# Sequence changes in a minibinder against a CPCC family cysteine-rich protein

The target was a CPCC family cysteine-rich protein from Streptomycetaceae.

Target sequence: MSDRYPCPCCGHRVLDAMPGSYEICPVCFWEDDGVQFRWPTIAGGANKVSLIEAQRNCQDFGACDEHGRRYVRLRPRISRSTPPGAPST

Starting binder sequence: QLNYPPEMRPAVEAAERAIRELYGGNFSMAMMRDEDDNIVLLKARSDNGTPPLRIYVDREADGRVTFDADSDDPELARRAVELARRLQ

Modelled complex:
């Protein structure tokens, strides 16, 4: 495995494993809960918010939830211009 | 495995110890750092009713390291920061 996988929330290719790994995305702080990935409307898993809500939050302010918003804005964003394969839906 | 900068190690270890003291012996913890190595996020949870906890270990531009925390139990988050600062 030489490539990174896209974060289910923000789409940046920063995860080391396939969905369901419980890895925390360093861009938007989403924890990769396989149940929330498979059922994206479920809240209260590894993340308090559902994947659908987290994706909206990420579009709106760059983090999967409000608390992380402070910390993502203090850092330069990780490149969004990954060669072909930029965030997919 | 991703490593964090050496100057953050005492603070990260302090945050890990704070989690162990607050949760006792039965919990899981995940750790993440950003691509630029300016923040480490630790997430802890247990099956025993203690709410999940997130601790941010943040390295400022001047090299100073600070703690912040979030939980559904605000007192748990406050104690986590207080304890991490003391253990550092």
């Amino acid at each position: 495995m030489s490539d990174r996988y896209p974060c289910p929330c923000c789409g940046h290719r920063v995860l080391d494993a396939m969905p369901g790994s419980y890895e925390i995305c360093p861009v938007c702080f989403w924890e990769d809960d396989g149940v929330q990935f498979r059922w994206p409307t479920i809240a209260g898993g590894a993340n308090k918010v559902s994947l659908i809500e987290a994706q909206r939050n990420c579009q709106d302010f760059g983090a999967c939830d409000e608390h992380g918003r402070r910390y993502v804005r203090l850092r330069p964003r990780i490149s969004r211009s990954t060669p072909p394969g930029a965030p997919s839906t | 495995q991703l490593n964090y900068p050496p100057e953050m190690r005492p603070a990260v270890e302090a945050a890990e110890r704070a989690i162990r003291e607050l949760y006792g012996g039965n919990f899981s913890m995940a750790m993440m750092r950003d691509e630029d190595d300016n923040i480490v996020l630790l997430k802890a949870r247990s099956d025993n009713g203690t709410p999940p906890l997130r601790i941010y270990v943040d390295r400022e531009a001047d090299g100073r390291v600070t703690f912040d925390a979030d939980s559904d139990d605000p007192e748990l988050a406050r104690r986590a920061v207080e304890l991490a600062r003391r253990l550092q």

All structures, and the effect of each sequence change, were computed predictions rather than measurements.

## 1. D70S

Binder D70, in strand 4, lay against the target's helical residue H67. D70S was predicted to yield a much looser binder and was not kept. The variant could not be placed reliably on the target. Serine is shorter and uncharged, so the aspartate's reach or charge may have mattered.

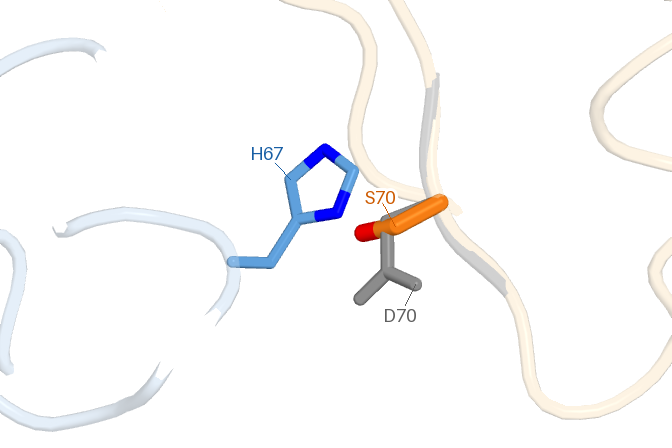
D70S near target H67, with the old side chain in gray, the new one in orange and target residues in blue. These views use one predicted model apiece and draw its polar contacts as dashes; the text goes by what most predictions agree on, which may be fewer bonds.

## 2. L41F+K43P

In binder strand 2, L41 touched target F29, while K43 rested on target I24 and E31, formed a salt bridge with E31 and hydrogen-bonded to the A46 backbone. L41F+K43P seemed highly unfavorable to predicted binding and was discarded. No dependable binding mode emerged. Proline removes the lysine's charge and suits strands poorly, but the bulkier phenylalanine may also have contributed.

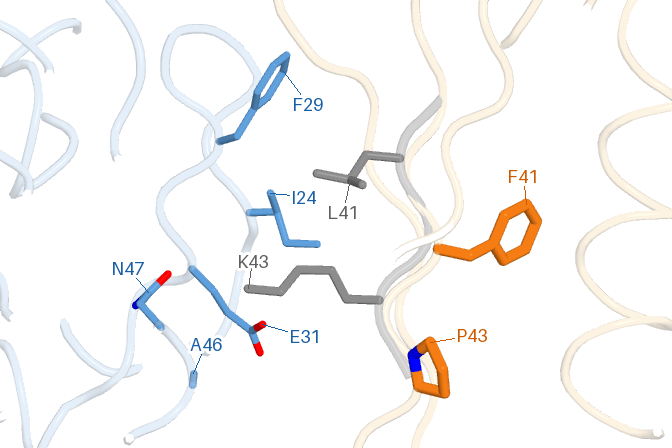
L41F+K43P with target I24, F29, E31 and A46.

## 3. D68K

Binder D68, in strand 4, hydrogen-bonded to target H67 and Y71 and lay against Y71. In simulations, the D68K variant bound far less favorably than the parent sequence and was dropped. Its position on the target was uncertain. Lysine reverses the charge and its side chain cannot accept hydrogen bonds, which probably made it a poor partner for this helix.

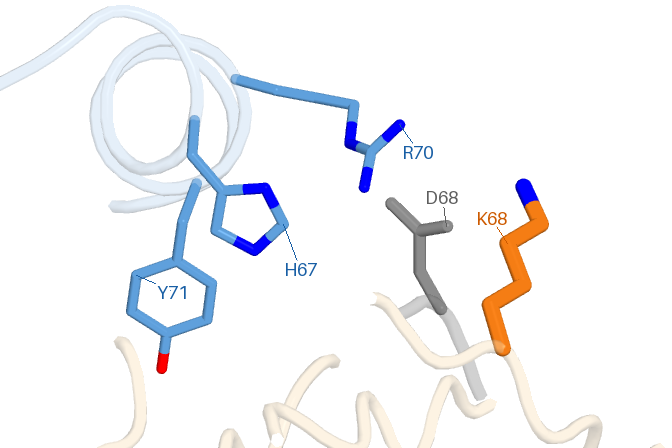
D68K with target H67, R70 and Y71.

## 4. E35L

Binder E35, in a loop, only grazed target I78. Predicted affinity for the E35L variant went up, and it became the parent sequence. The leucine settled against target P26 and V27, a nonpolar loop patch that presumably suited a hydrocarbon side chain better than a carboxylate.

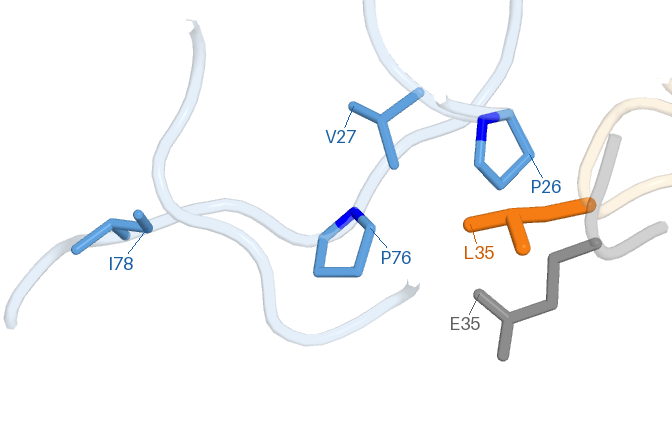
E35L with target P26, V27 and I78.

## 5. E21R+I39R

Binder E21, in helix 1, had no persistent target contact, while I39, in strand 2, leaned on target Y71. E21R+I39R yielded a far looser binder in the predictions and was not retained. No reliable complex was obtained, and this variant alone could not separate the two mutations.

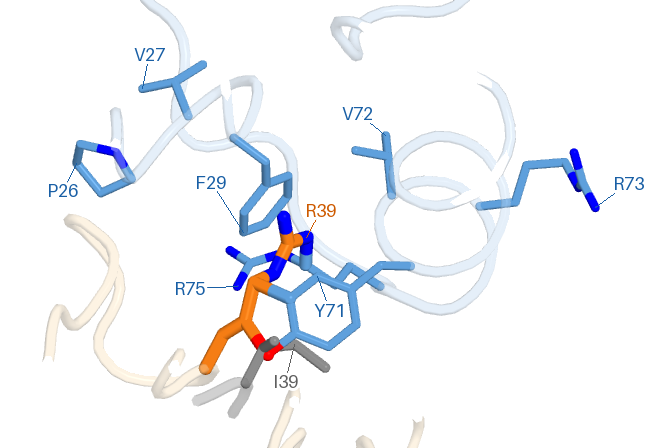
I39R, from E21R+I39R, with target F29, Y71 and R73.

## 6. Y56L+A69N

Binder Y56, in strand 3, sat against target F29, G68 and Y71, whereas A69, in strand 4, made no steady contact. Y56L+A69N appeared strongly unfavorable to modelled binding and was set aside. The binder found no well-defined placement. Losing a broad ring between two target aromatics was a plausible cause, although A69N could not be excluded.

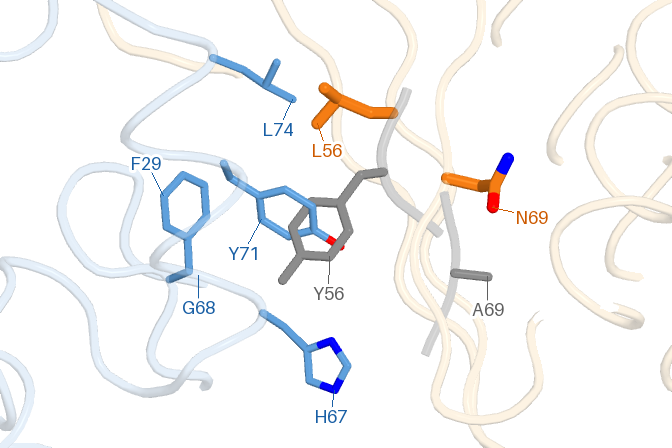
Y56L+A69N with target F29, G68 and Y71.

## 7. I39R

I39R was next made alone, replacing the binder isoleucine that touched target Y71. The simulated variant bound much less favorably than the parent sequence and was rejected. The complex was again unresolved, so E21R was not needed for such a loss. In this background, a long cation may have been a poor substitute for a compact nonpolar contact.

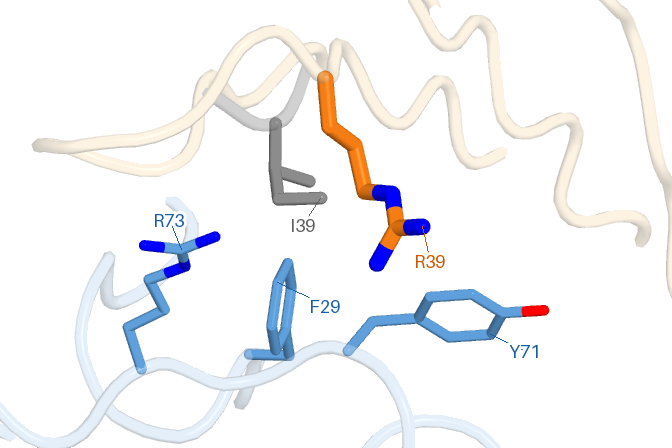
I39R with target F29, Y71 and R73.

## 8. R33P

Binder R33, in strand 1, brushed target P26. Predicted affinity for R33P went down, and the parent sequence stood. The proline also just brushed P26, but contact with target F29 passed from binder M32 to D34. Proline restricts the backbone and lacks an amide hydrogen, so it may have distorted the strand.

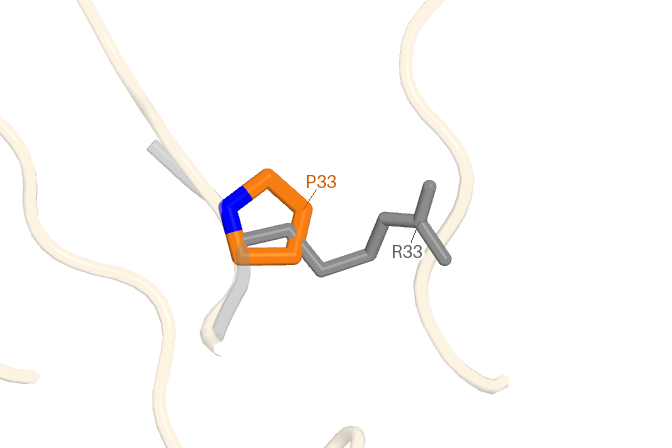
The R33P site in the binder.

## 9. D58L

In the parent sequence, binder D58, in strand 3, touched target Y71 and formed a salt bridge with target R73. D58L was predicted to give a looser binder and was not adopted. Leucine preserved the Y71 contact, and binder D72 came to rest against target K48, but the bridge to R73 disappeared. That lost charge pairing was the likely cost.

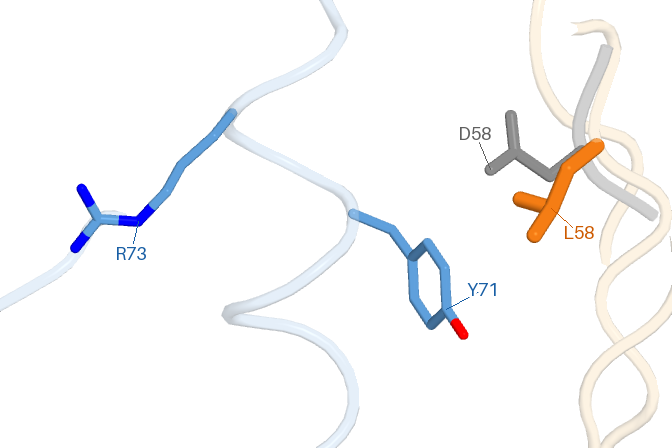
D58L with target Y71 and R73.

## 10. M32Q

Binder M32, in strand 1, lay across target I24, P26 and F29. M32Q seemed highly favorable to predicted binding and joined E35L in the parent sequence. Glutamine kept the I24 and P26 contacts and added a hydrogen bond to the I24 backbone, while binder D34 and I39 took up contact with F29. Similar in length to methionine but ending in an amide, it probably helped by satisfying a backbone group on the target's strand.

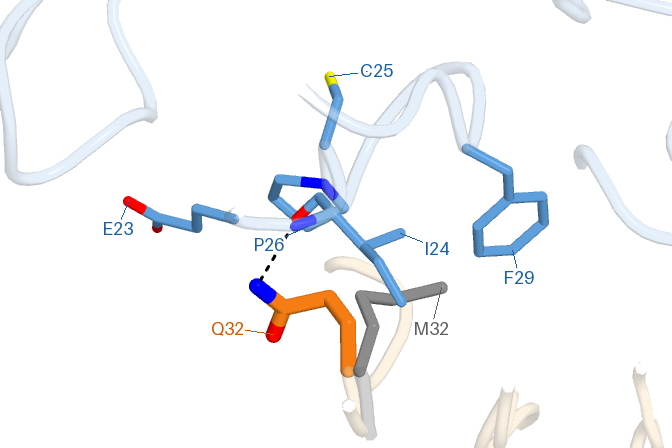
M32Q with target E23, I24, P26 and F29.

## 11. K43L

Binder K43 touched target I24, paired with target E31 and hydrogen-bonded to the target's A46 backbone. In the modelled complex, K43L bound far less favorably than the parent sequence and was discarded. Leucine touched I24 and E31 but made neither polar interaction. Binder R54 left target D65 for hydrogen bonds with target N47 and the F29 backbone, and binder D68 gained one to target H67. These apparently could not replace the lysine's amino group, whose loss may also have contributed to the L41F+K43P result.

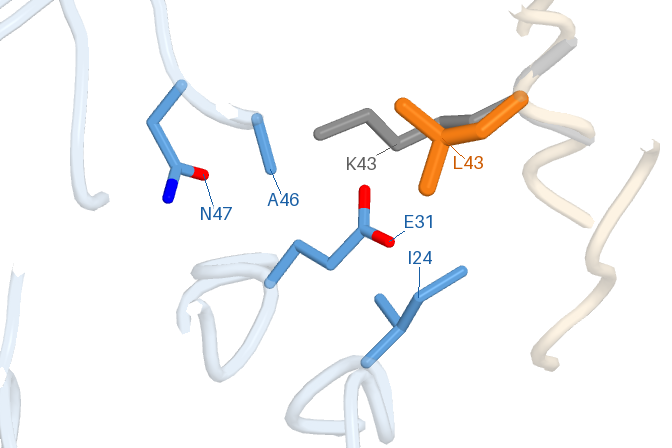
K43L with target I24, E31, A46 and N47.

## 12. I39E+D72A

Binder I39 now contacted target F29 and Y71, and the binder's loop residue D72 formed a salt bridge with target K48. Predicted affinity for I39E+D72A fell steeply, and neither mutation was kept. The binder adopted a different pose, in which E39 hydrogen-bonded to target H67 and Y71 and paired with R70, while A72 only skimmed target G44 and G45. Losing the nonpolar contact with F29, the K48 bridge or both may have undermined the earlier arrangement.

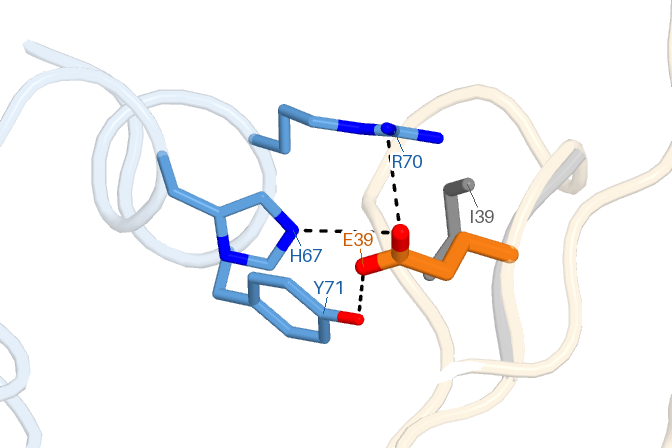
I39E, from I39E+D72A, with target H67, R70 and Y71.

## 13. I39R

I39R was introduced into the parent sequence carrying M32Q+E35L, where the isoleucine touched target F29 and Y71. It was predicted to yield a much looser binder and was dropped. No trustworthy placement was found, so M32Q had not been enough to accommodate the arginine.

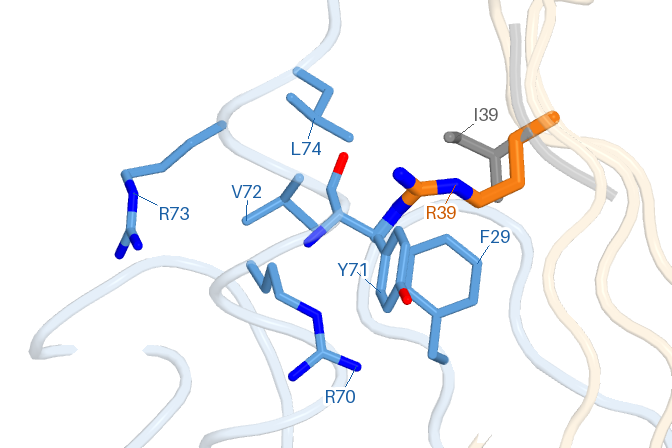
I39R with target F29, R70, Y71 and R73.

## 14. N38G

Binder N38, in a loop, made only marginal contact with target R73. N38G appeared very unfavorable to computed binding and was not carried forward. Glycine made no lasting contact, and binder A30 lost target I24. Binder D68 gained a hydrogen bond to target H67, while binder D70 paired with target K48 but approached the like-charged D65. A more flexible loop may have allowed this rearrangement.

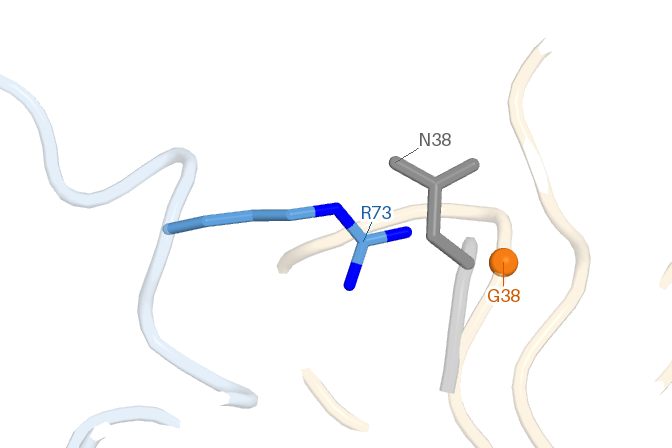
N38G with target R73.

## 15. G49A

Binder G49 lay in a loop with no consistent target contact. In simulations, G49A bound about as favorably as the parent sequence, which was left unchanged. Alanine likewise stayed clear of the target, so its methyl group presumably had little to affect.

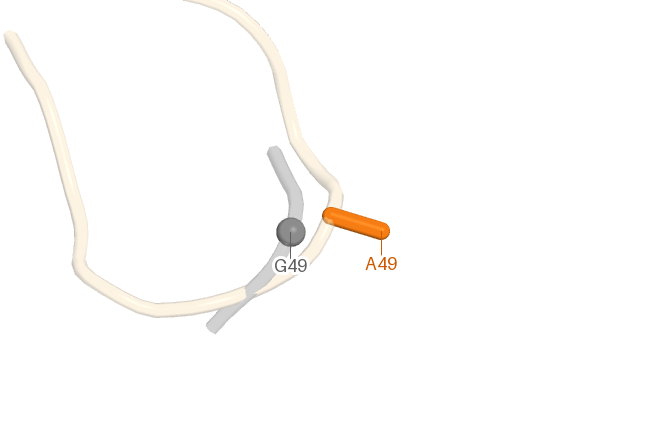
The G49A site in the binder.

## 16. I39R+P74E

Binder I39 rested on target F29 and Y71, while P74, in binder helix 2, had no sustained target contact. Predicted affinity for I39R+P74E went up, and both mutations entered the parent sequence. R39 hydrogen-bonded to the backbone of target Y71 and lay against target R73 despite their like charges. Binder Q32 gained a hydrogen bond to target E23, binder D34 exchanged target F29 for a salt bridge with R75, and binder L35 moved from target P26 and V27 to V14.

I39R alone had been strongly unfavorable in the same parent sequence, so the difference lay with P74E. Since E74 did not engage the target, the contacts did not explain this rescue. An indirect effect on the helix or on overall charge was possible, and P74E was never tested alone.

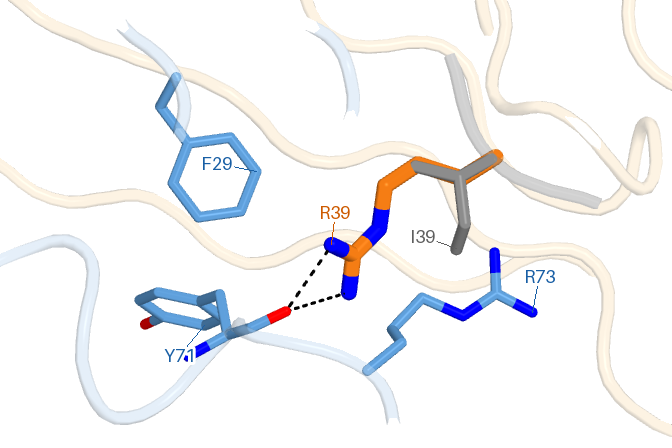
I39R, from I39R+P74E, with target F29, Y71 and R73.

## 17. R45N+D72Q

Binder R45, in strand 2, formed a salt bridge with target E31 and touched A46, while binder D72 paired with target K48 and hydrogen-bonded to H67. R45N+D72Q was predicted to give a far looser binder and was rejected. N45 made no stable contact, Q72 scarcely reached K48, and the pose shifted. Binder K43 and R54 found new backbone partners, but binder A30 lost target I24, and Q32 lost target E23 and P26. Removing the charge pairs was the probable cause, though their shares could not be separated.

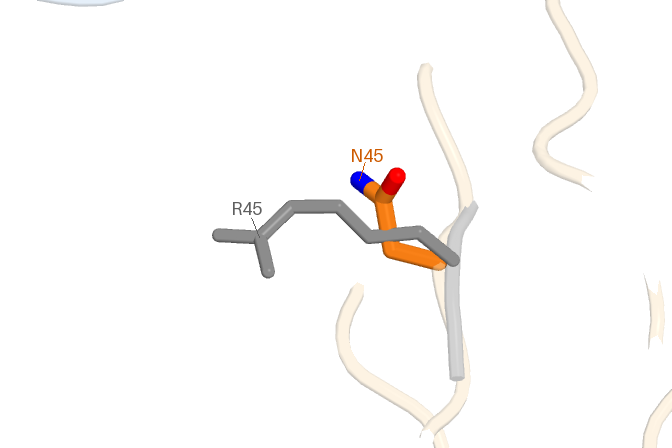
The R45N site in the R45N+D72Q variant.

## The best design and what the target favored

The best design carried M32Q+E35L+I39R+P74E. Its modelled interface was confident, and it was predicted to bind far better than the starting sequence.

Final binder sequence: QLNYPPEMRPAVEAAERAIRELYGGNFSMAMQRDLDDNRVLLKARSDNGTPPLRIYVDREADGRVTFDADSDDEELARRAVELARRLQ

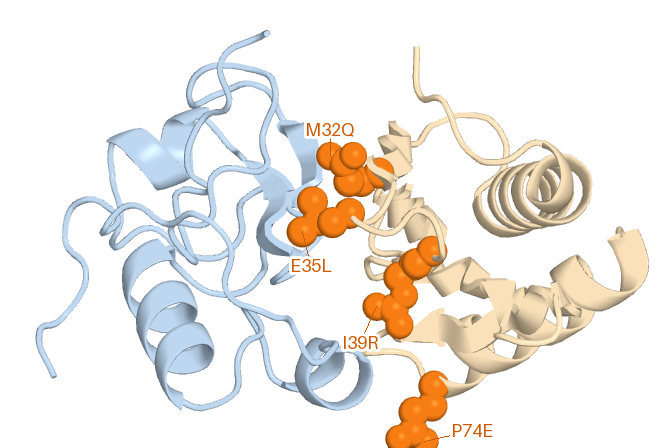
The final complex, with the target in pale blue, the binder in pale orange and the side chains changed from the start as orange spheres.

The predictions favored a binder sheet that covered the target's exposed nonpolar and aromatic residues, with A30 on target I24, L41 on F29 and Y56 on F29 and Y71. Glutamine was preferred to methionine at binder position 32, where it hydrogen-bonded to target E23 and the I24 backbone. Leucine was preferred to glutamate at position 35, within reach of target V14 or of P26 and V27.

Around these contacts, the predictions favored complementary charges. Binder K43 and R45 met target E31, and binder R54 met D65. On the acidic side, binder D72 met target K48, binder D34 and D36 faced target R73 and R75, and binder D68 and D70 lay along the helix bearing H67 and Y71. Single mutations supported keeping K43, D58, D68 and D70, whereas the evidence for L41, R45, Y56 and D72 came only from paired changes.

The predictions disfavored removing or reversing those charges, placing proline in the contacting strands and putting glycine at binder position 38. At position 39 they favored isoleucine unless P74E accompanied the arginine, so a mutation's predicted value could depend on a residue that made no steady contact with the target.